The starting design is a 73-residue minibinder directed at a 14 kDa fatty acid-binding protein-like protein from Saccoglossus kowalevskii.

Target: MSILQLMIGKWKHDRDSDDDDLIEVLMQGMGLPLAVARITACSSPVINISQNGDVYCIQFDIEKQSFVATFKIGQPFDEMTNPMGKKRKSLTYIDDEGRLVMKAVDPKDTFISIWNVQGDELTTTLVDDDEKAVRYYHRV

Starting design: MLNKEVRLSPEEFEELAQMFIDYEKGEDPILAFLINLLGIEEWELGDDEIILKYYPANSDDPNELVEITVYKQ

Predicted starting complex, target first:
């Protein structure tokens, strides 16, 4: 079964590998002051992943707001990266380890997210240059 | 009730406190985003701590409250 099939479903945030590392990685991608991003990271997102044909939809619910990414593997798409409407053009592919990688098309934007499933645990590994953090979710 | 803690350097803490003060006087679009994202209903500004409160959208208990205590380190 492919990683994409395993990802389909609803996932509730469980824990993070290191809160300080996560906050720093997310803040750079959202362009928020550090204090605001630390408080934003206290949220417990819910992720809903669905598929219609070769189109995938990831809906990221952060408390009172929702963010949606709709894409086909290997095709660029627009992704909103901060609350003021900033966009990132991104693409997805499956790496050699069978994980879903989402990265910016612009090589100067070094933000990468890596999505993996083992059993009923979804991980999102967030990377920006030398900084790395992992968010853990359980299937609901 | 869920309790969460955030620890800030003195400079970060004073910056956040000032953002809340500025928000109450007019608008601070970044703080307005945070308030609307989490649904923050109440905040208390102290010298060494700031307390934020909201009801999480994805709780099994609709009356469950999240309290975030922001400490000045």
């Amino acid at each position: 079964m492919s990683i994409l099939q395993l990802m389909i479903g609803k996932w509730k945030h469980d824990r993070d590998s290191d809160d300080d590392d996560l906050i720093e990685v997310l803040m750079q991608g959202m362009g928020l002051p550090l204090a605001v991003a630390r408080i934003t990271a206290c949220s417990s997102p819910v992720i809903n992943i669905s598929q219609n044909g070769d189109v995938y939809c990831i809906q990221f619910d952060i408390e009172k707001q929702s963010f949606v990414a709709t894409f086909k593997i290997g095709q660029p798409f627009d992704e909103m990266t901060n609350p003021m409407g900033k966009k990132r053009k991104s693409l997805t592919y499956i790496d050699d380890e069978g994980r879903l990688v989402m990265k910016a098309v612009d090589p100067k934007d070094t933000f990468i997210s890596i999505w993996n499933v083992q059993g009923d645990e979804l991980t999102t590994t967030l990377v920006d240059d030398d900084e790395k953090a992992v968010r853990y979710y359980h299937r609901v | 009730m869920l309790n969460k803690e955030v620890r800030l350097s003195p400079e970060e803490f004073e910056e956040l406190a000032q953002m809340f003060i500025d928000y109450e006087k007019g608008e601070d679009p970044i703080l307005a985003f945070l308030i609307n994202l989490l649904g923050i209903e109440e905040w208390e500004l102290g010298d060494d701590e700031i307390i934020l409160k909201y009801y999480p959208a994805n709780s099994d208990d609709p009356n469950e409250l999240v309290e975030i205590t922001v400490y000045k380190q």

The binder's first strand and both helices meet a largely hydrophobic helical stretch of the target, P33 to C42. Its second helix, third strand and a following loop also engage the target's I62 to F67 turn. All structures and outcomes here come from computation, with nothing measured experimentally. Each trial mutates the parent sequence, the best binder so far, and is compared with it.

## Trial 1: I68T

Binder I68, on the fourth strand, rests against target C42. What does I68T do?

Prediction: A large loss, with no reliable binding mode. Smaller, more polar threonine probably covers the cysteine poorly.

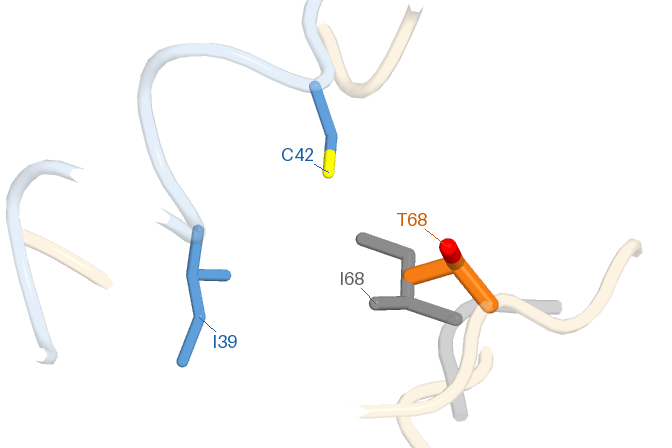
I68T near target I39 and C42, overlaid on the parent's pose, with the old side chain gray, the new one orange and target residues blue. Only one of the repeated predictions is pictured each time, with dashes for its possible hydrogen bonds; the text counts only contacts that most of the models share.

## Trial 2: K4V

On the binder's first strand, K4 lies against target C42 and hydrogen-bonds to its backbone. How does K4V fare?

Prediction: It is disfavored by the calculation. Valine only grazes C42, probably lacking the reach, and its side chain cannot hydrogen-bond.

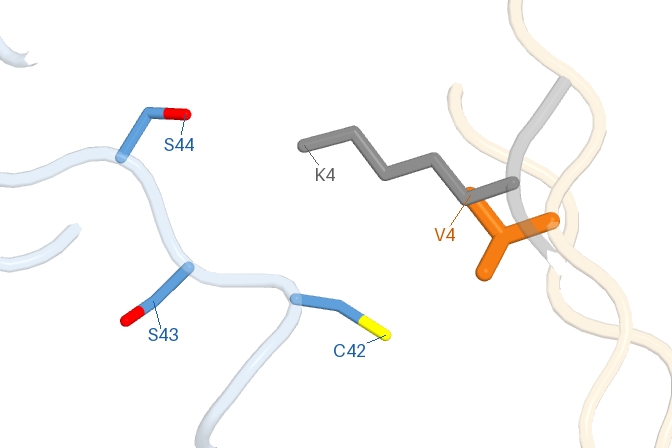
K4V beside target C42, S43 and S44.

## Trial 3: L16F, L37Y

In the binder's first helix, L16 touches target A35 and I39. In the second, L37 contacts target I62, Q65 and F67 and shares a backbone hydrogen bond with K64. What follows from L16F and L37Y?

Prediction: The pair is strongly disfavored, leaving the binder's placement uncertain. Either ring may fit badly in a space suited to leucine.

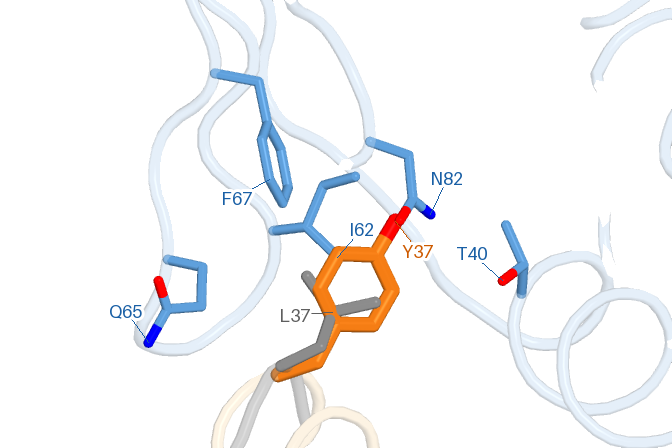
L37Y among target T40, I62, Q65, F67 and N82.

## Trial 4: L8Q, I30F, F33M

Binder L8, on the first strand, meets target A35 and R38. On the second helix, I30 touches target P33 and V36, and F33 touches P83. What do L8Q, I30F and F33M do?

Prediction: A large loss, without a dependable complex. Added polarity and reshaped hydrophobic contacts could both contribute.

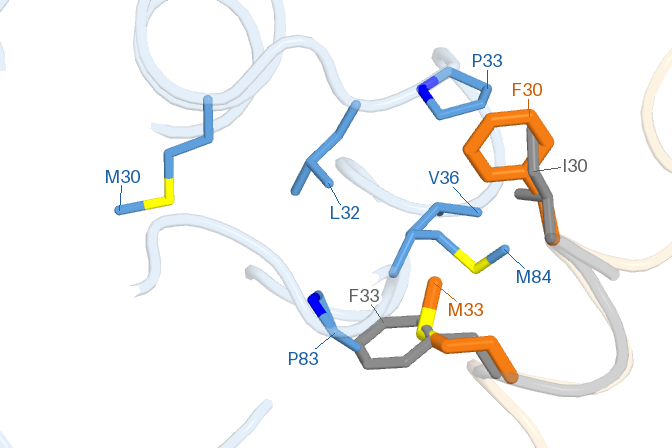
F33M and I30F near target M30, L32, P33, V36, P83 and M84.

## Trial 5: L37Y, G39S, N58P

Binder L37 sits against the target's turn. In the binder's loops, G39 grazes target K64, while N58 touches V46 and hydrogen-bonds through its backbone to K12. How do L37Y, G39S and N58P fare?

Prediction: They are strongly deleterious, and no trustworthy arrangement emerges. Tyrosine may fit poorly, or losing glycine and adding proline may strain the loops.

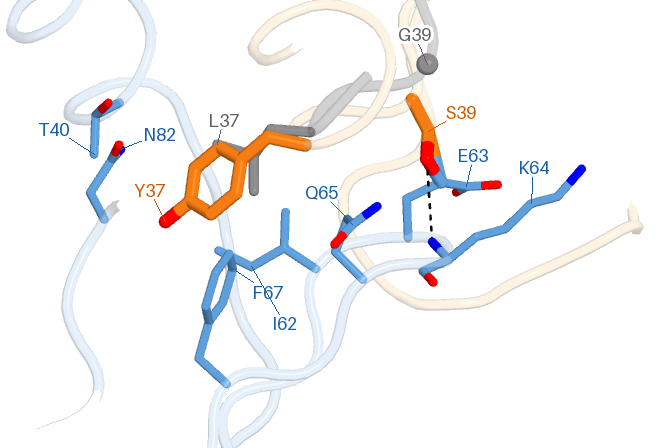
L37Y and G39S near target T40, I62 to Q65, F67 and N82.

## Trial 6: K4E, L34K, L37F

Binder K4 contacts target C42, L37 meets the turn, and L34 of the second helix covers target V36 and I39. What comes of K4E, L34K and L37F?

Prediction: The calculation strongly disfavors them and cannot place the binder reliably. Burying lysine's charge against hydrophobic residues is one plausible cause.

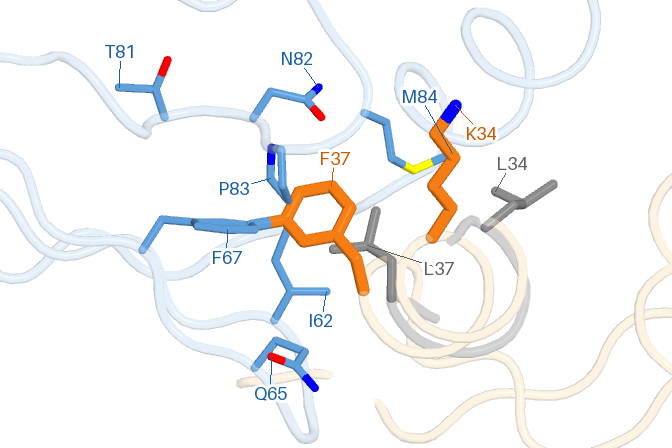
L37F and L34K near target I62, Q65, F67 and T81 to M84.

## Trial 7: L16I, I30T, L37N

Binder L16 and I30 flank the target's helical stretch, and L37 contacts target I62, Q65 and F67. What happens with L16I, I30T and L37N?

Prediction: A large loss, with the docking unresolved. Threonine and asparagine offer less hydrophobic surface, which may explain it.

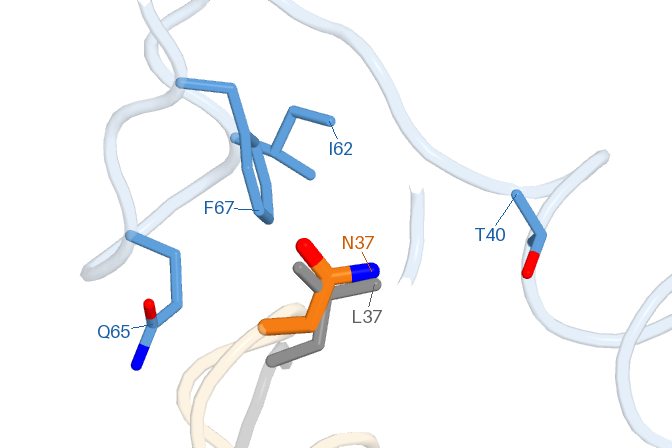
L37N among target T40, I62, Q65 and F67.

## Trial 8: F33I

The ring of binder F33 lies against target P83. How does F33I compare?

Prediction: It is deleterious, although isoleucine touches both target P83 and M84. A flat aromatic face probably suits the proline better than a branched chain.

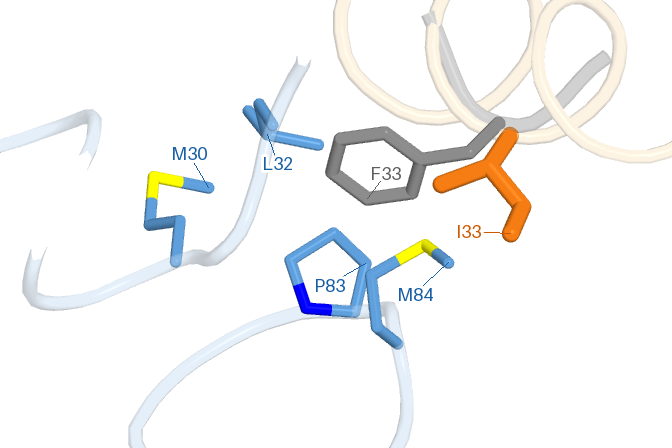
F33I near target M30, L32, P83 and M84.

## Trial 9: F33M, L38I, A57G

Binder F33 meets target P83. L38 of the second helix and loop residue A57 touch target E63, their backbones hydrogen-bonding to K64 and E63 respectively. What do F33M, L38I and A57G do?

Prediction: They are strongly disfavored and yield no credible complex. The missing ring, altered branching or a looser loop could each matter.

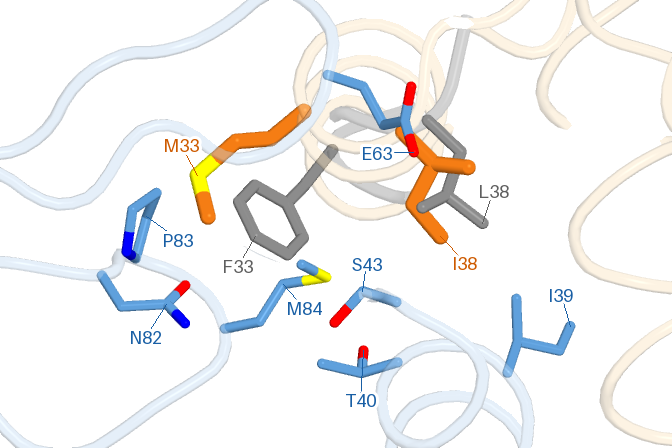
F33M and L38I near target I39, T40, S43, E63 and N82 to M84.

## Trial 10: P56T

Binder P56, in the loop after the third strand, only brushes target E63 and K64. What is the effect of P56T?

Prediction: A gain, and this variant becomes the parent sequence. T56 hydrogen-bonds to target E63, probably the source of the benefit, since proline has no donor to offer a carboxylate.

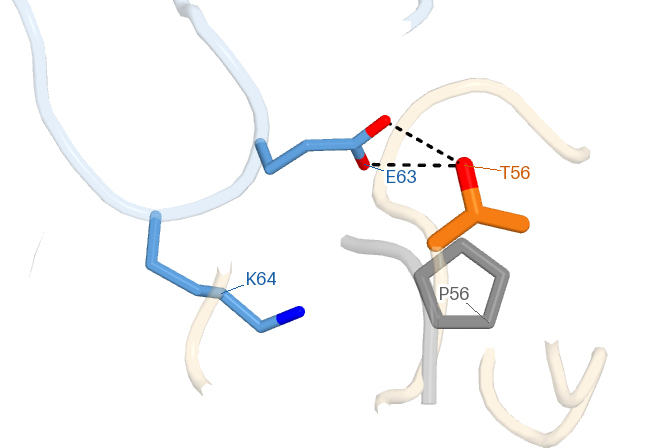
P56T beside target E63 and K64.

## Trial 11: L52M, Y55S, N58G

On the binder's third strand, L52 touches target I39 and the Y55 backbone hydrogen-bonds to K64. N58 now contacts target S44 and V46 and hydrogen-bonds to the H13 and S44 backbones. How do L52M, Y55S and N58G fare?

Prediction: The combination is deleterious. M52 and S55 preserve their contacts, but G58 merely skims target K12, S44 and E63, making the missing side chain a likely contributor.

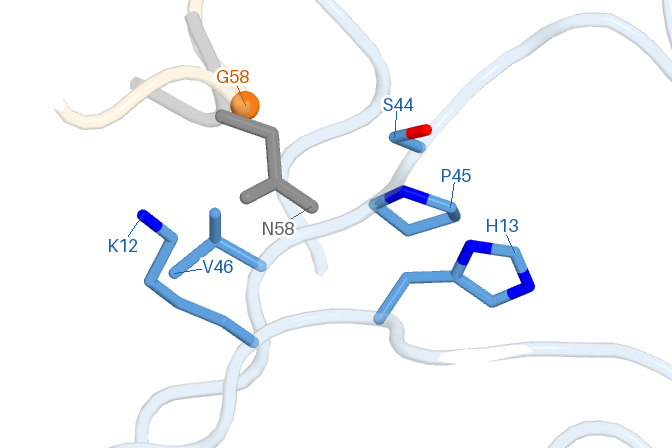
N58G near target K12, H13, S44, P45 and V46.

## Trial 12: F33L, L38Q

Binder F33 now touches target L32 and P83, while L38 touches S43 and E63. What follows from F33L and L38Q?

Prediction: A loss. L33 contacts target P83 and M84, and Q38 hydrogen-bonds to the I39 backbone. Binder E12 gains a salt bridge with target R38 and binder M19 reaches P33, but L37 loses its backbone bond to target K64. The additions apparently cannot offset losing that bond and the ring.

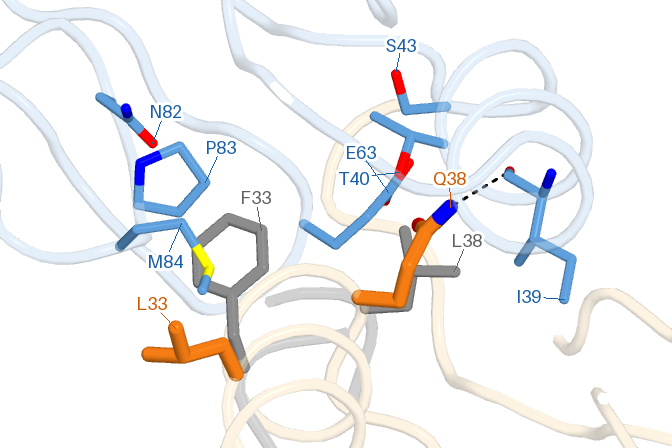
F33L and L38Q near target I39, T40, S43, E63 and N82 to M84.

## Trial 13: K4H, E12D, F33W

Binder K4 hydrogen-bonds to target C42, E12 of the first helix touches target L34, and F33 meets L32 and P83. What do K4H, E12D and F33W do?

Prediction: They are beneficial, and all enter the parent sequence. H4 keeps contact with C42 without the hydrogen bond, D12 still touches target L34, and W33 adds target M30. The broader ring plausibly helps, though its effect is not isolated.

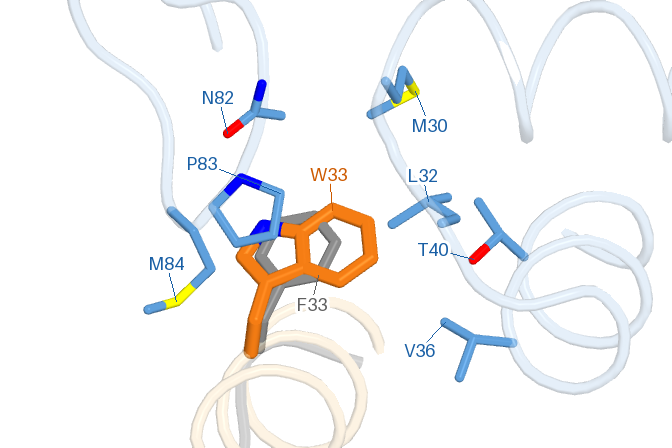
F33W among target M30, L32, V36, T40 and N82 to M84.

## Trial 14: L8M, L34F, A57S

Binder L8 touches target A35, binder L34 covers V36 and I39, and A57 engages E63. How do L8M, L34F and A57S compare?

Prediction: A large loss. M8 adds target R38 and I39, F34 keeps its partners, and S57 adds a hydrogen bond to the E63 backbone. However, binder I30 loses target V36, W33 loses M30, and N36 loses its backbone bond to Q65. The added bulk may displace the second helix.

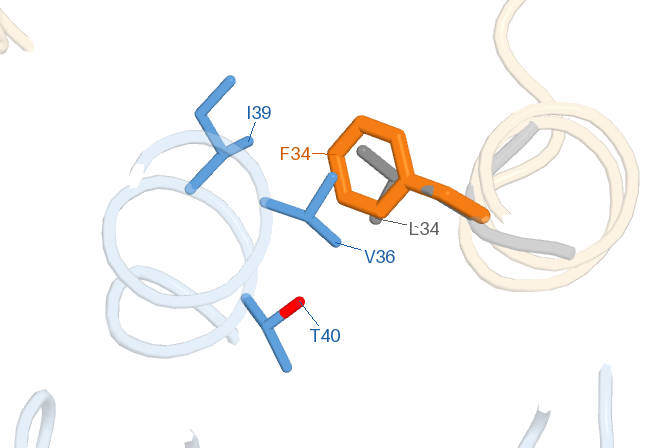
L34F against target V36, I39 and T40.

## Trial 15: F13Y, N58L

Binder F13, in the first helix, has no consistent target contact, while N58 touches target V46 and hydrogen-bonds to the S44 backbone. What comes of F13Y and N58L?

Prediction: The calculation favors them, and both join the parent sequence. L58 contacts target V46, D61, I62 and E63, while Y13 gains no steady partner and binder P29 loses target M84. Leucine's wider nonpolar contact is the likelier explanation, though neither mutation is tested alone.

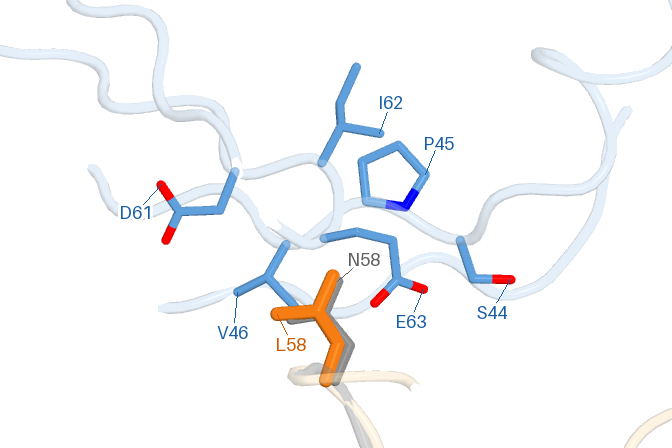
N58L among target S44 to V46 and D61 to E63.

## Trial 16: I30R, L37F

Binder I30 touches target P33, V36 and M84, and L37 remains against the turn. What do I30R and L37F do?

Prediction: They are strongly deleterious, leaving the complex ill-defined. Arginine brings charge to a hydrophobic patch, and phenylalanine may be a poor fit.

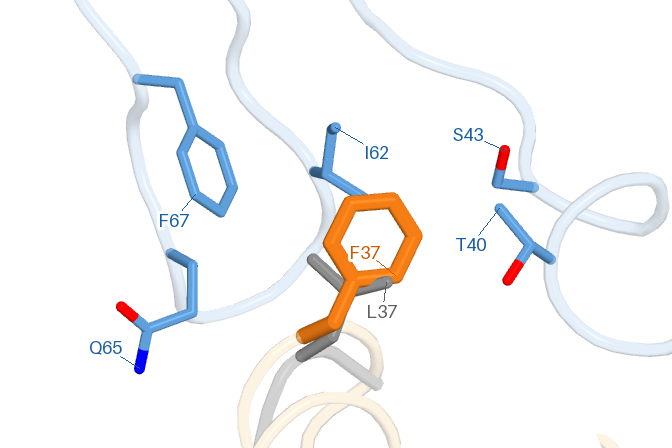
L37F near target T40, S43, I62, Q65 and F67.

## The overall best design

The design from trial 15 carries K4H, E12D, F13Y, F33W, P56T and N58L. It represents a large predicted gain over the start, with a confidently modelled interface.

Final design: MLNHEVRLSPEDYEELAQMFIDYEKGEDPILAWLINLLGIEEWELGDDEIILKYYTALSDDPNELVEITVYKQ

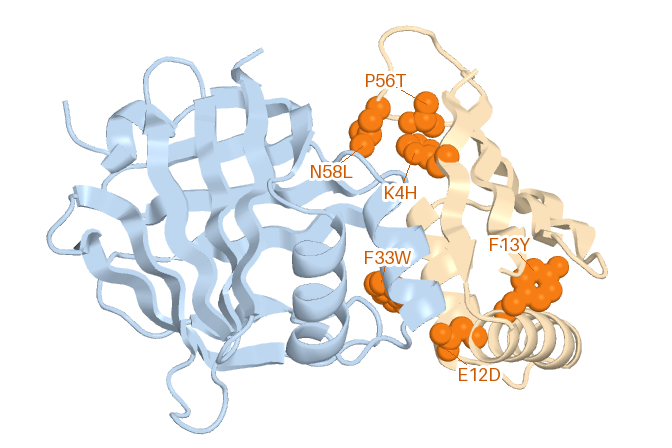
The whole final complex, with the target pale blue, the binder pale orange and side chains differing from the start as orange spheres.

## What this target wants

The predictions favor hydrophobic cover for the target's helical stretch, supplied by binder L8, L16, M19, I30, L34 and L52. At target C42 they favor isoleucine over threonine at binder position 68, and more reach than valine at position 4. Binder position 33 appears to need an aromatic ring against target P83, with tryptophan also reaching M30 and L32.

At the target's turn, the predictions favor backbone hydrogen bonds to E63, K64 and Q65, a donor such as binder T56 for E63, and probably leucine at position 58, beside target V46 and I62. Every variant replacing binder L37 is strongly disfavored, though always alongside other mutations. The calculations argue against polar or charged residues on the hydrophobic patches, and against extra bulk at binder positions 16, 30, 34 and 37, although that evidence comes from combined mutations.